Substitutions in a minibinder against a Burkholderiaceae DUF2623 family protein

The target is a DUF2623 family protein from Burkholderiaceae.

Target sequence: MGVQLICGRQTPFDLGFEHGAEAEEDPSALEFCSRVHEYQLGFIVGRSFSEAVKRASHAAAAATAGALGSRFGVKLDDVLEAMRMTDEHEHIIRQAYAHSDART

Starting binder sequence: MSKEEEEKLKFYRRYLERLLQVYLRALSSGLATEEKIEKMLSRLKEVKKRVKEIGDSEEAKEVIEEFEEAIEYVEKQLEKLKKQ

Modelled complex:
Amino acid sequence: MGVQLICGRQTPFDLGFEHGAEAEEDPSALEFCSRVHEYQLGFIVGRSFSEAVKRASHAAAAATAGALGSRFGVKLDDVLEAMRMTDEHEHIIRQAYAHSDART
Amino acid sequence: MSKEEEEKLKFYRRYLERLLQVYLRALSSGLATEEKIEKMLSRLKEVKKRVKEIGDSEEAKEVIEEFEEAIEYVEKQLEKLKKQ
Repeated sequence: MGVQLICGRQTPFDLGFEHGAEAEEDPSALEFCSRVHEYQLGFIVGRSFSEAVKRASHAAAAATAGALGSRFGVKLDDVLEAMRMTDEHEHIIRQAYAHSDART
Repeated sequence: MSKEEEEKLKFYRRYLERLLQVYLRALSSGLATEEKIEKMLSRLKEVKKRVKEIGDSEEAKEVIEEFEEAIEYVEKQLEKLKKQ
């Protein structure tokens, strides 16, 4: 059998995931806020996975996810669900989110 | 194999699945460029290196093989793109 057609379009989550993993710098707040919720979650997950690999640390991924969620105003519960990490790392996400939330 | 090793392998397996989904959908949508595919390859190789660092369990070897198969597939797609 040859290459099977992949039925599916790139989703906003996929685009966000790709951008989060590839971007050297975060987008501006204006640019990020103009994106739909699925894109925002994809970006957070993509950047966090990239950090886990770059730093050889799942704690770094958790901290990144929490900080980005807070910075860009993404609900903590949605970040936790998208990351699907263990209780230990969920604690790190919550802690990073709360610490970053002190910013204006 | 420890619980920590098992969780790390599951995490990287989810990353592989996500990377492949994103790549295949981008390709089918006509959005995959040579540059994006090369970045995808680099990412796959980088994650494979991290998986090798986890340990030598049979599960770890299976995950490494999955990454190697994905890398080979993507390399073939990149060659096709360069010839067009």

All structures and binding outcomes described here were computed, and none was measured in an assay.

The first design combined K8L and L24K in the binder's first helix, and predicted affinity increased. Lys8 had rested against the target's His58, while Leu8 also reached Ser57, perhaps covering that surface without the cost of burying a charge. Position 24 had no lasting target contact either way. Binder Tyr12 also gained contacts with target Ala52 and Val53. This became the parent sequence.

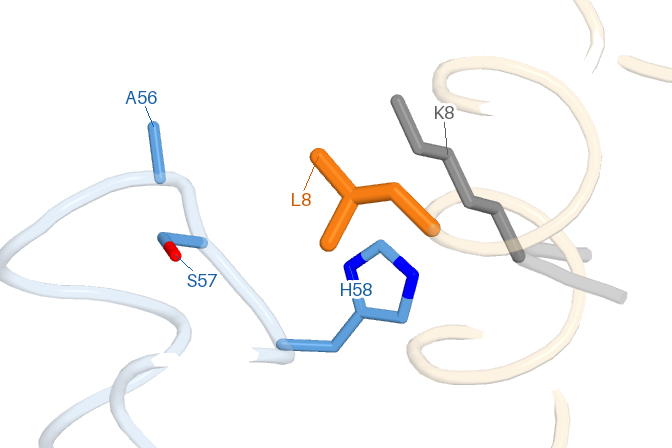
K8L beside target Ala56, Ser57 and His58, with the old side chain gray, the new one orange and target residues blue. Each close-up shows one of several predicted models, with close polar atoms joined by dashes; only those that persist from model to model count as bonds in the text.

Y15F with M40R came out behind in the prediction. Phe15 touched the same target residues as the tyrosine had: Phe17, Phe49 and Val53. In the second helix, Met40 had made no regular target contact, whereas Arg40 formed a salt bridge to the target's Glu18. These contacts did not explain the decrease, and the parent stayed.

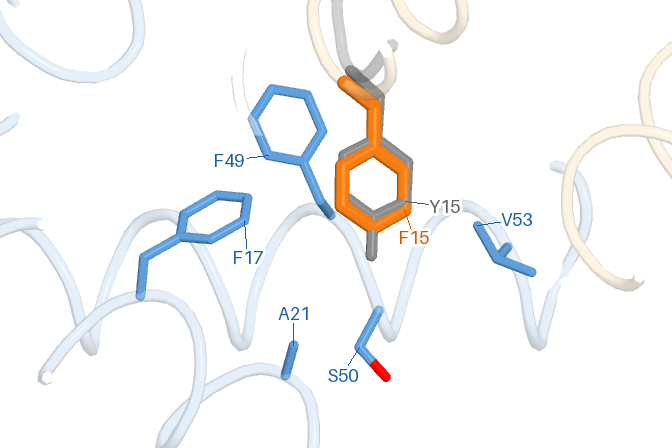
Y15F with target Phe17, Ala21, Phe49, Ser50 and Val53.

Y15G, V22S and R43I together gave a better predicted binder. Losing the ring left Gly15 only grazing the target's Phe17 and Phe49, although binder Leu19 now reached Phe49. Ser22 replaced valine's nonpolar contacts with hydrogen bonds to target Gln10 and Glu18, plausibly suiting that polar patch. Ile43 lay against target Glu22, giving up arginine's hydrogen bond to the Ala21 backbone. Which substitution helped was unresolved, and all three entered the parent sequence.

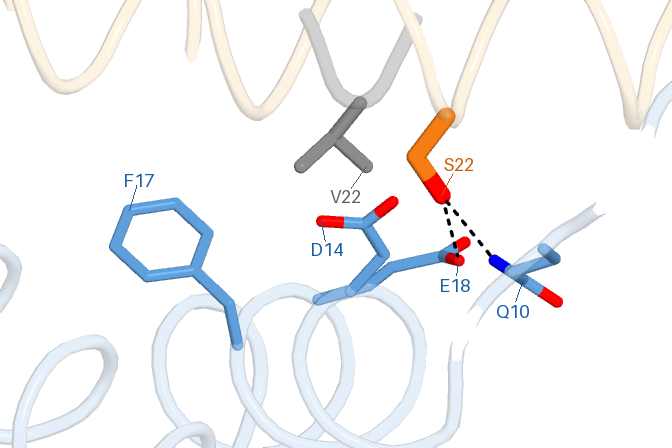
V22S with target Gln10, Asp14, Phe17 and Glu18.

With R18D and R25H, predicted affinity decreased sharply. Asp18 still touched the target's Phe13 and Phe17, as arginine had, but put a negative charge near its Asp14. His25 largely lost arginine's contact with the target loop from Gly8 to Gln10. Repulsion and lost reach could both have contributed, and neither substitution was kept.

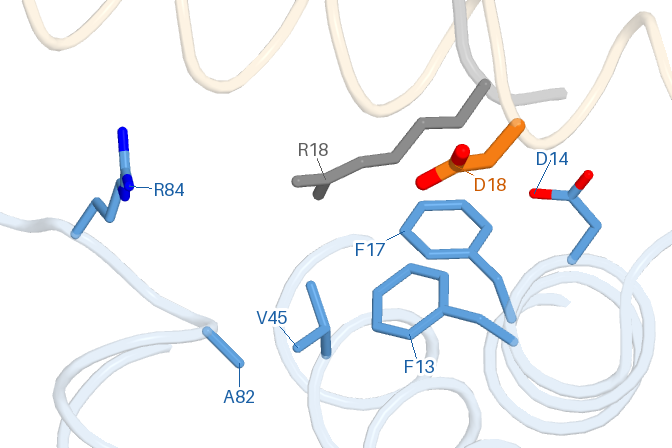
R18D with target Phe13, Asp14, Phe17, Val45, Ala82 and Arg84.

The design carrying G15F and M40R finished far behind the parent in the prediction. Phe15 covered target Phe17, Ala21, Phe49 and Val53, where glycine had offered little, and Arg40 again paired with Glu18. Binder Phe11 and Tyr12 lost some contacts. M40R had now appeared in two poorer designs, suggesting that its salt bridge might not repay the loss of methionine. The pair was dropped.

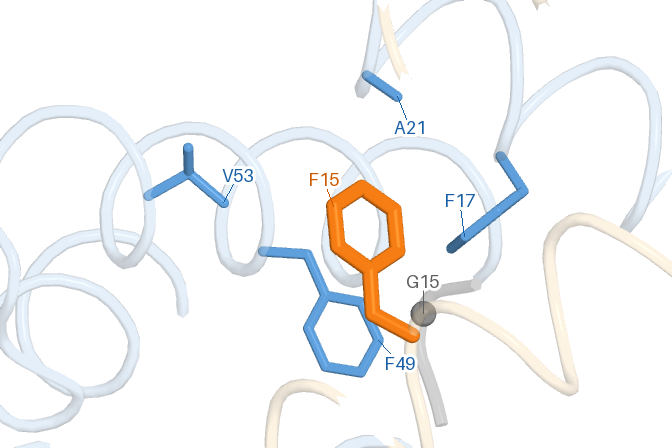
G15F with target Phe17, Ala21, Phe49 and Val53.

S22V plus R50K produced a much poorer predicted binder and was discarded. Val22 touched target Asp14 and Glu18 but could not make serine's side-chain hydrogen bonds. Arg50 had bonded to the backbone of target Val53 and Lys54 and touched Ala56; Lys50 merely leaned against Val53. Lysine preserved the charge, but apparently could not stand in for arginine's broad, hydrogen-bonding guanidinium group.

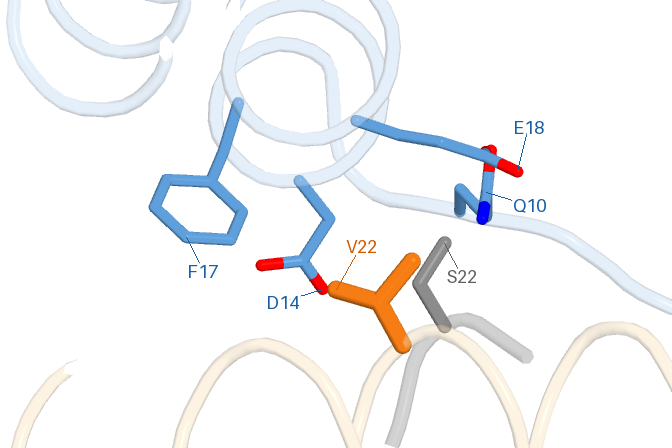
S22V with target Gln10, Asp14, Phe17 and Glu18.

Predicted affinity decreased with L8A and R18K, leaving the parent unchanged. The short Ala8 scarcely reached the target's His58, which leucine had covered. Lys18 kept arginine's contacts with target Phe13 and Phe17 and added a salt bridge to Asp14. The smaller surface at position 8 may have mattered, as may the loss of arginine's flat end beside aromatic rings.

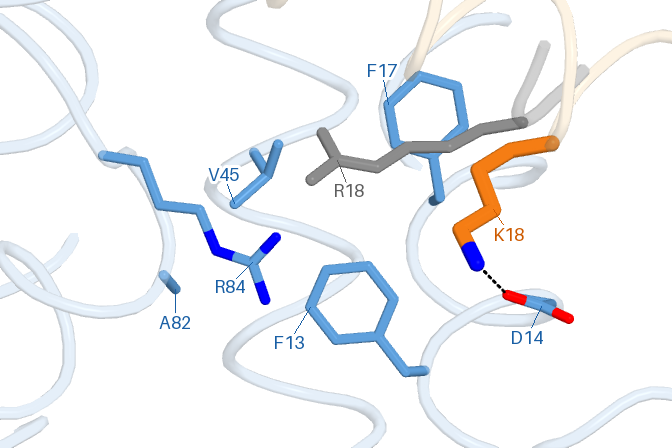
R18K with target Phe13, Asp14, Phe17, Val45, Ala82 and Arg84.

E7L and L8S came out behind in the prediction and were set aside. Leu7 only brushed the target's Thr86, which glutamate had contacted. Ser8 stayed against target His58 and hydrogen-bonded to it, but binder Phe11 lost contact with target Ser48, Ala61 and Met83. The new bond may have been too little compensation for looser packing nearby.

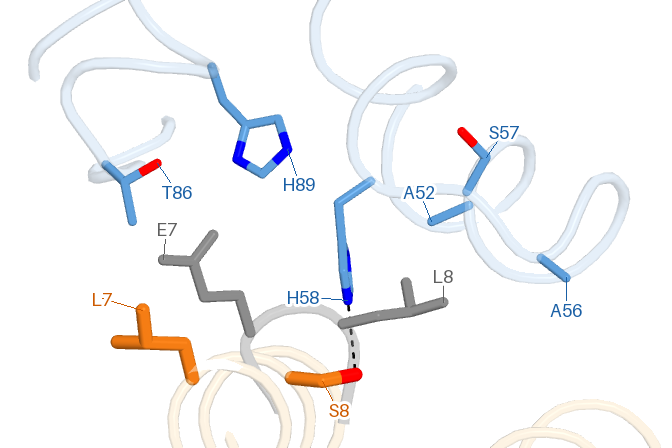
L8S and E7L with target Ala52, Ala56, Ser57, His58, Thr86 and His89.

Combining K10L with Y23F made a poorer predicted binder, so the parent remained. Neither residue at position 10 engaged the target consistently. Tyr23 had touched target Glu18 and hydrogen-bonded to Glu22, and Phe23 did neither. The missing hydroxyl was a plausible cause, though an indirect effect of K10L could not be excluded.

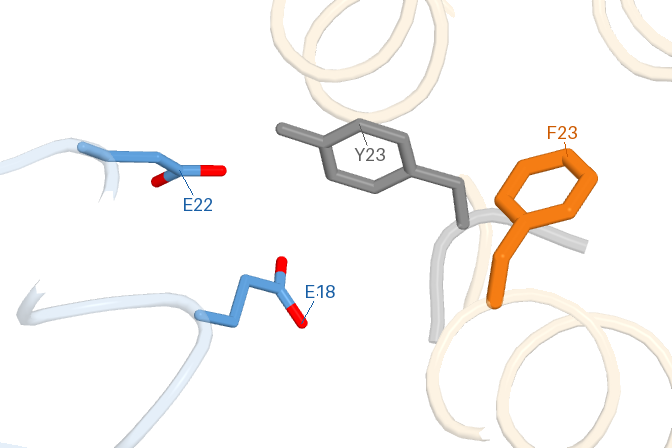
Y23F with target Glu18 and Glu22.

For L8M with E38K, predicted affinity decreased. Met8 met the target's His58 just as leucine had, and position 38 stayed clear of the target before and after. The contacts offered no clear explanation, and the parent was retained.

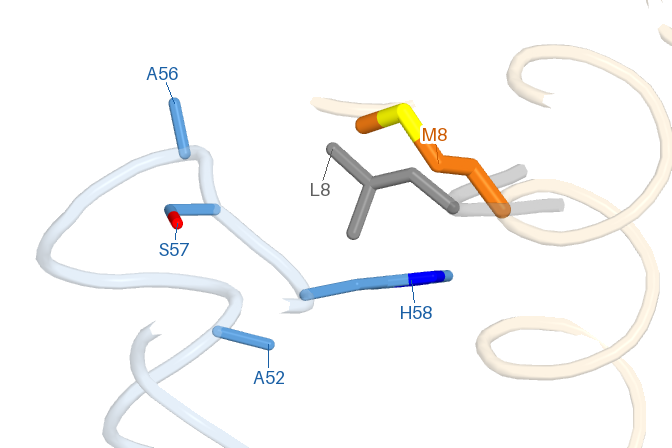
L8M with target Ala52, Ala56, Ser57 and His58.

L8M, Y12A and I43A put the next design far behind in the prediction. Position 8 shifted from target His58 toward Ala52 and Ala56. Ala12 lost tyrosine's hydrogen bond to the Ala52 backbone and its contacts with Ala52 and Val53, only skimming Phe49. Ala43 no longer reached target Glu22. Trimming both side chains probably removed useful surface, and nothing was carried forward.

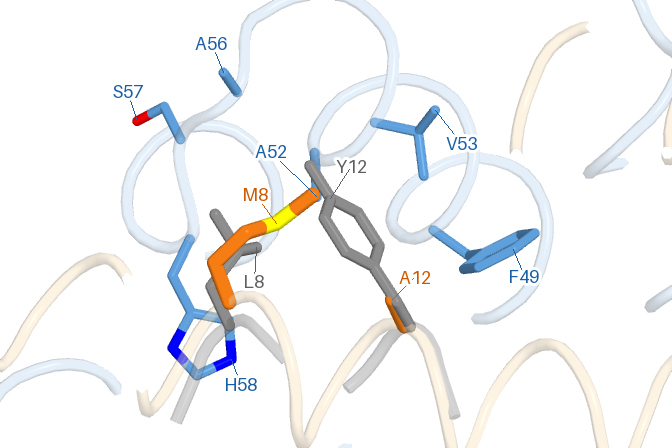
L8M and Y12A with target Phe49, Ala52, Val53, Ala56, Ser57 and His58.

G15F paired with I37A came out ahead in the prediction and became the parent sequence. Replacing glycine, Phe15 spread across the target's hydrophobic Phe17, Ala21, Phe49 and Val53, and should also have favored the helix. Position 37 made no persistent target contact as either residue. The same ring had accompanied a large decrease alongside M40R, which cast further suspicion on Arg40, although I37A may have helped in its own right.

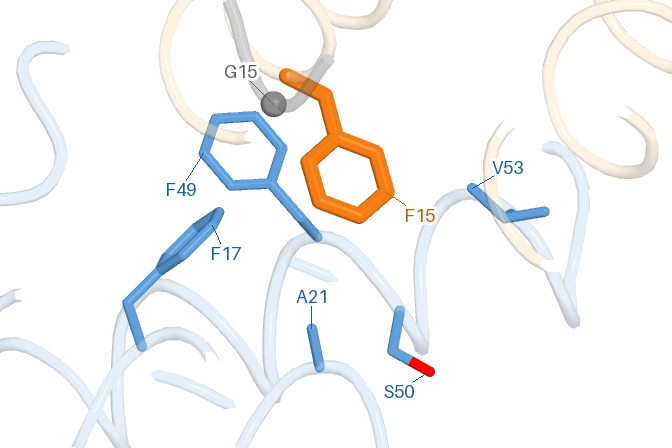
G15F with target Phe17, Ala21, Phe49, Ser50 and Val53.

Y12R, L31I and K39V yielded a far poorer predicted binder, which was not kept. In the parent, Tyr12 had engaged target Ala52 and Val53, the loop residue Leu31 had touched Gln10, and Lys39 had formed a salt bridge with Glu22. The variant could not be placed reliably on the target, so its new contacts were unknown and no single substitution could be blamed.

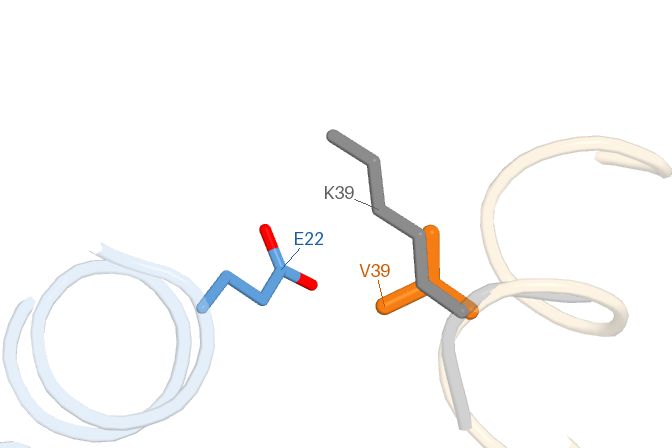
K39V near target Glu22, with the variant laid onto the earlier design's pose.

Predicted affinity decreased greatly with L8Q and F11Y, and both were rejected. Gln8 kept leucine's contact with target His58 but lost Ser57. Phe11 had sat among target Phe49, Ala52, His58, Ala61 and Met85, and Tyr11 kept all but Ala61. Both substitutions added polarity, which this largely nonpolar patch may have accommodated badly.

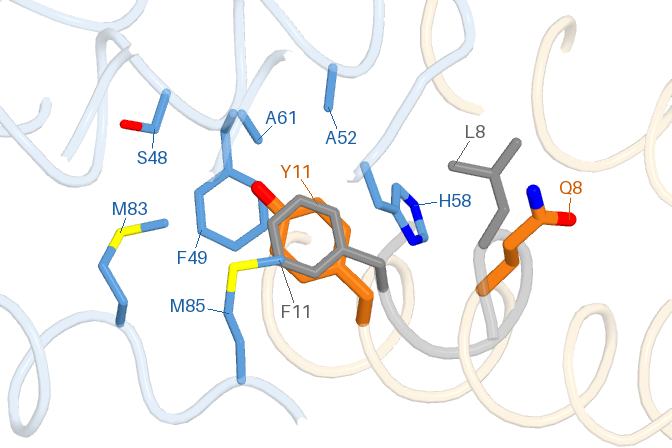
F11Y and L8Q with target Ser48, Phe49, Ala52, His58, Ala61, Met83 and Met85.

F15V with I43Y fell far behind in the prediction, and the parent held. Phe15 had covered the hydrophobic patch around target Phe17 and Phe49, with Ile43 beside it against Ala21. No dependable binding arrangement emerged for the variant. Size alone at position 15 was an unlikely explanation, since glycine had been tolerated; valine's branching or a bulky Tyr43 might have interfered.

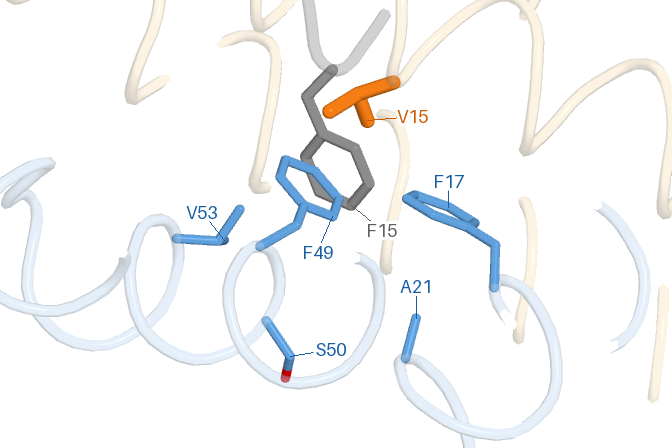
F15V with target Phe17, Ala21, Phe49, Ser50 and Val53.

F15G and R50K gave a much poorer predicted binder and were not adopted. Gly15 surrendered most of the ring's contacts, just grazing target Phe17 and Phe49. Lys50 again touched only Val53, without arginine's backbone hydrogen bonds. Both designs containing R50K had dropped steeply, which suggested that Arg50 mattered, though it was never changed alone.

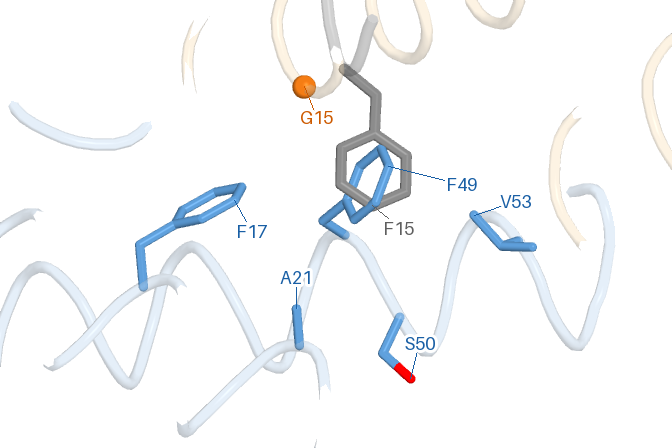
F15G with target Phe17, Ala21, Phe49, Ser50 and Val53.

The best design overall was the one made by G15F and I37A. Relative to the start it carried K8L, Y15F, V22S, L24K, I37A and R43I, and it was a far better predicted binder with a confidently modelled interface.

Final binder sequence: MSKEEEELLKFYRRFLERLLQSYKRALSSGLATEEKAEKMLSILKEVKKRVKEIGDSEEAKEVIEEFEEAIEYVEKQLEKLKKQ

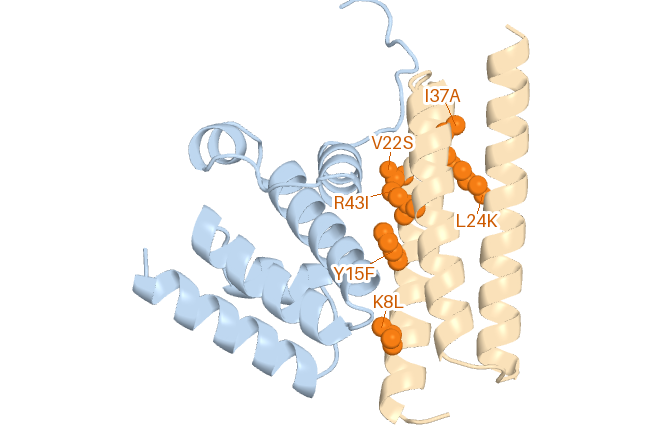
The whole final complex, with the target pale blue, the binder pale orange and side chains that differ from the start as orange spheres.

The predictions favored a nonpolar center supplied by the binder's first helix: Leu8 against the target's Ser57 and His58, Phe11 between its Phe49 and Met85, and Phe15 across its Phe17, Phe49 and Val53. Glycine was workable at position 15 in one setting. Binder Tyr12 and Arg50 added hydrogen bonds to the target backbone from Ala52 to Lys54, and every design replacing either fared much worse in the prediction.

Along the target's acidic side, the favored design placed Arg25 at Asp14, Lys36 at Glu18 and Lys39 at Glu22. It also kept Arg18 against target Phe13 and Phe17, a small serine at position 22, tyrosine at 23 and isoleucine at 43. Since substitutions always came in groups, these preferences remained inferences. The predictions argued against negative charge near target Asp14, smaller or more polar residues at binder position 8, a hydroxyl on the ring at 11, lysine at 50 and arginine at 40, despite its extra salt bridge.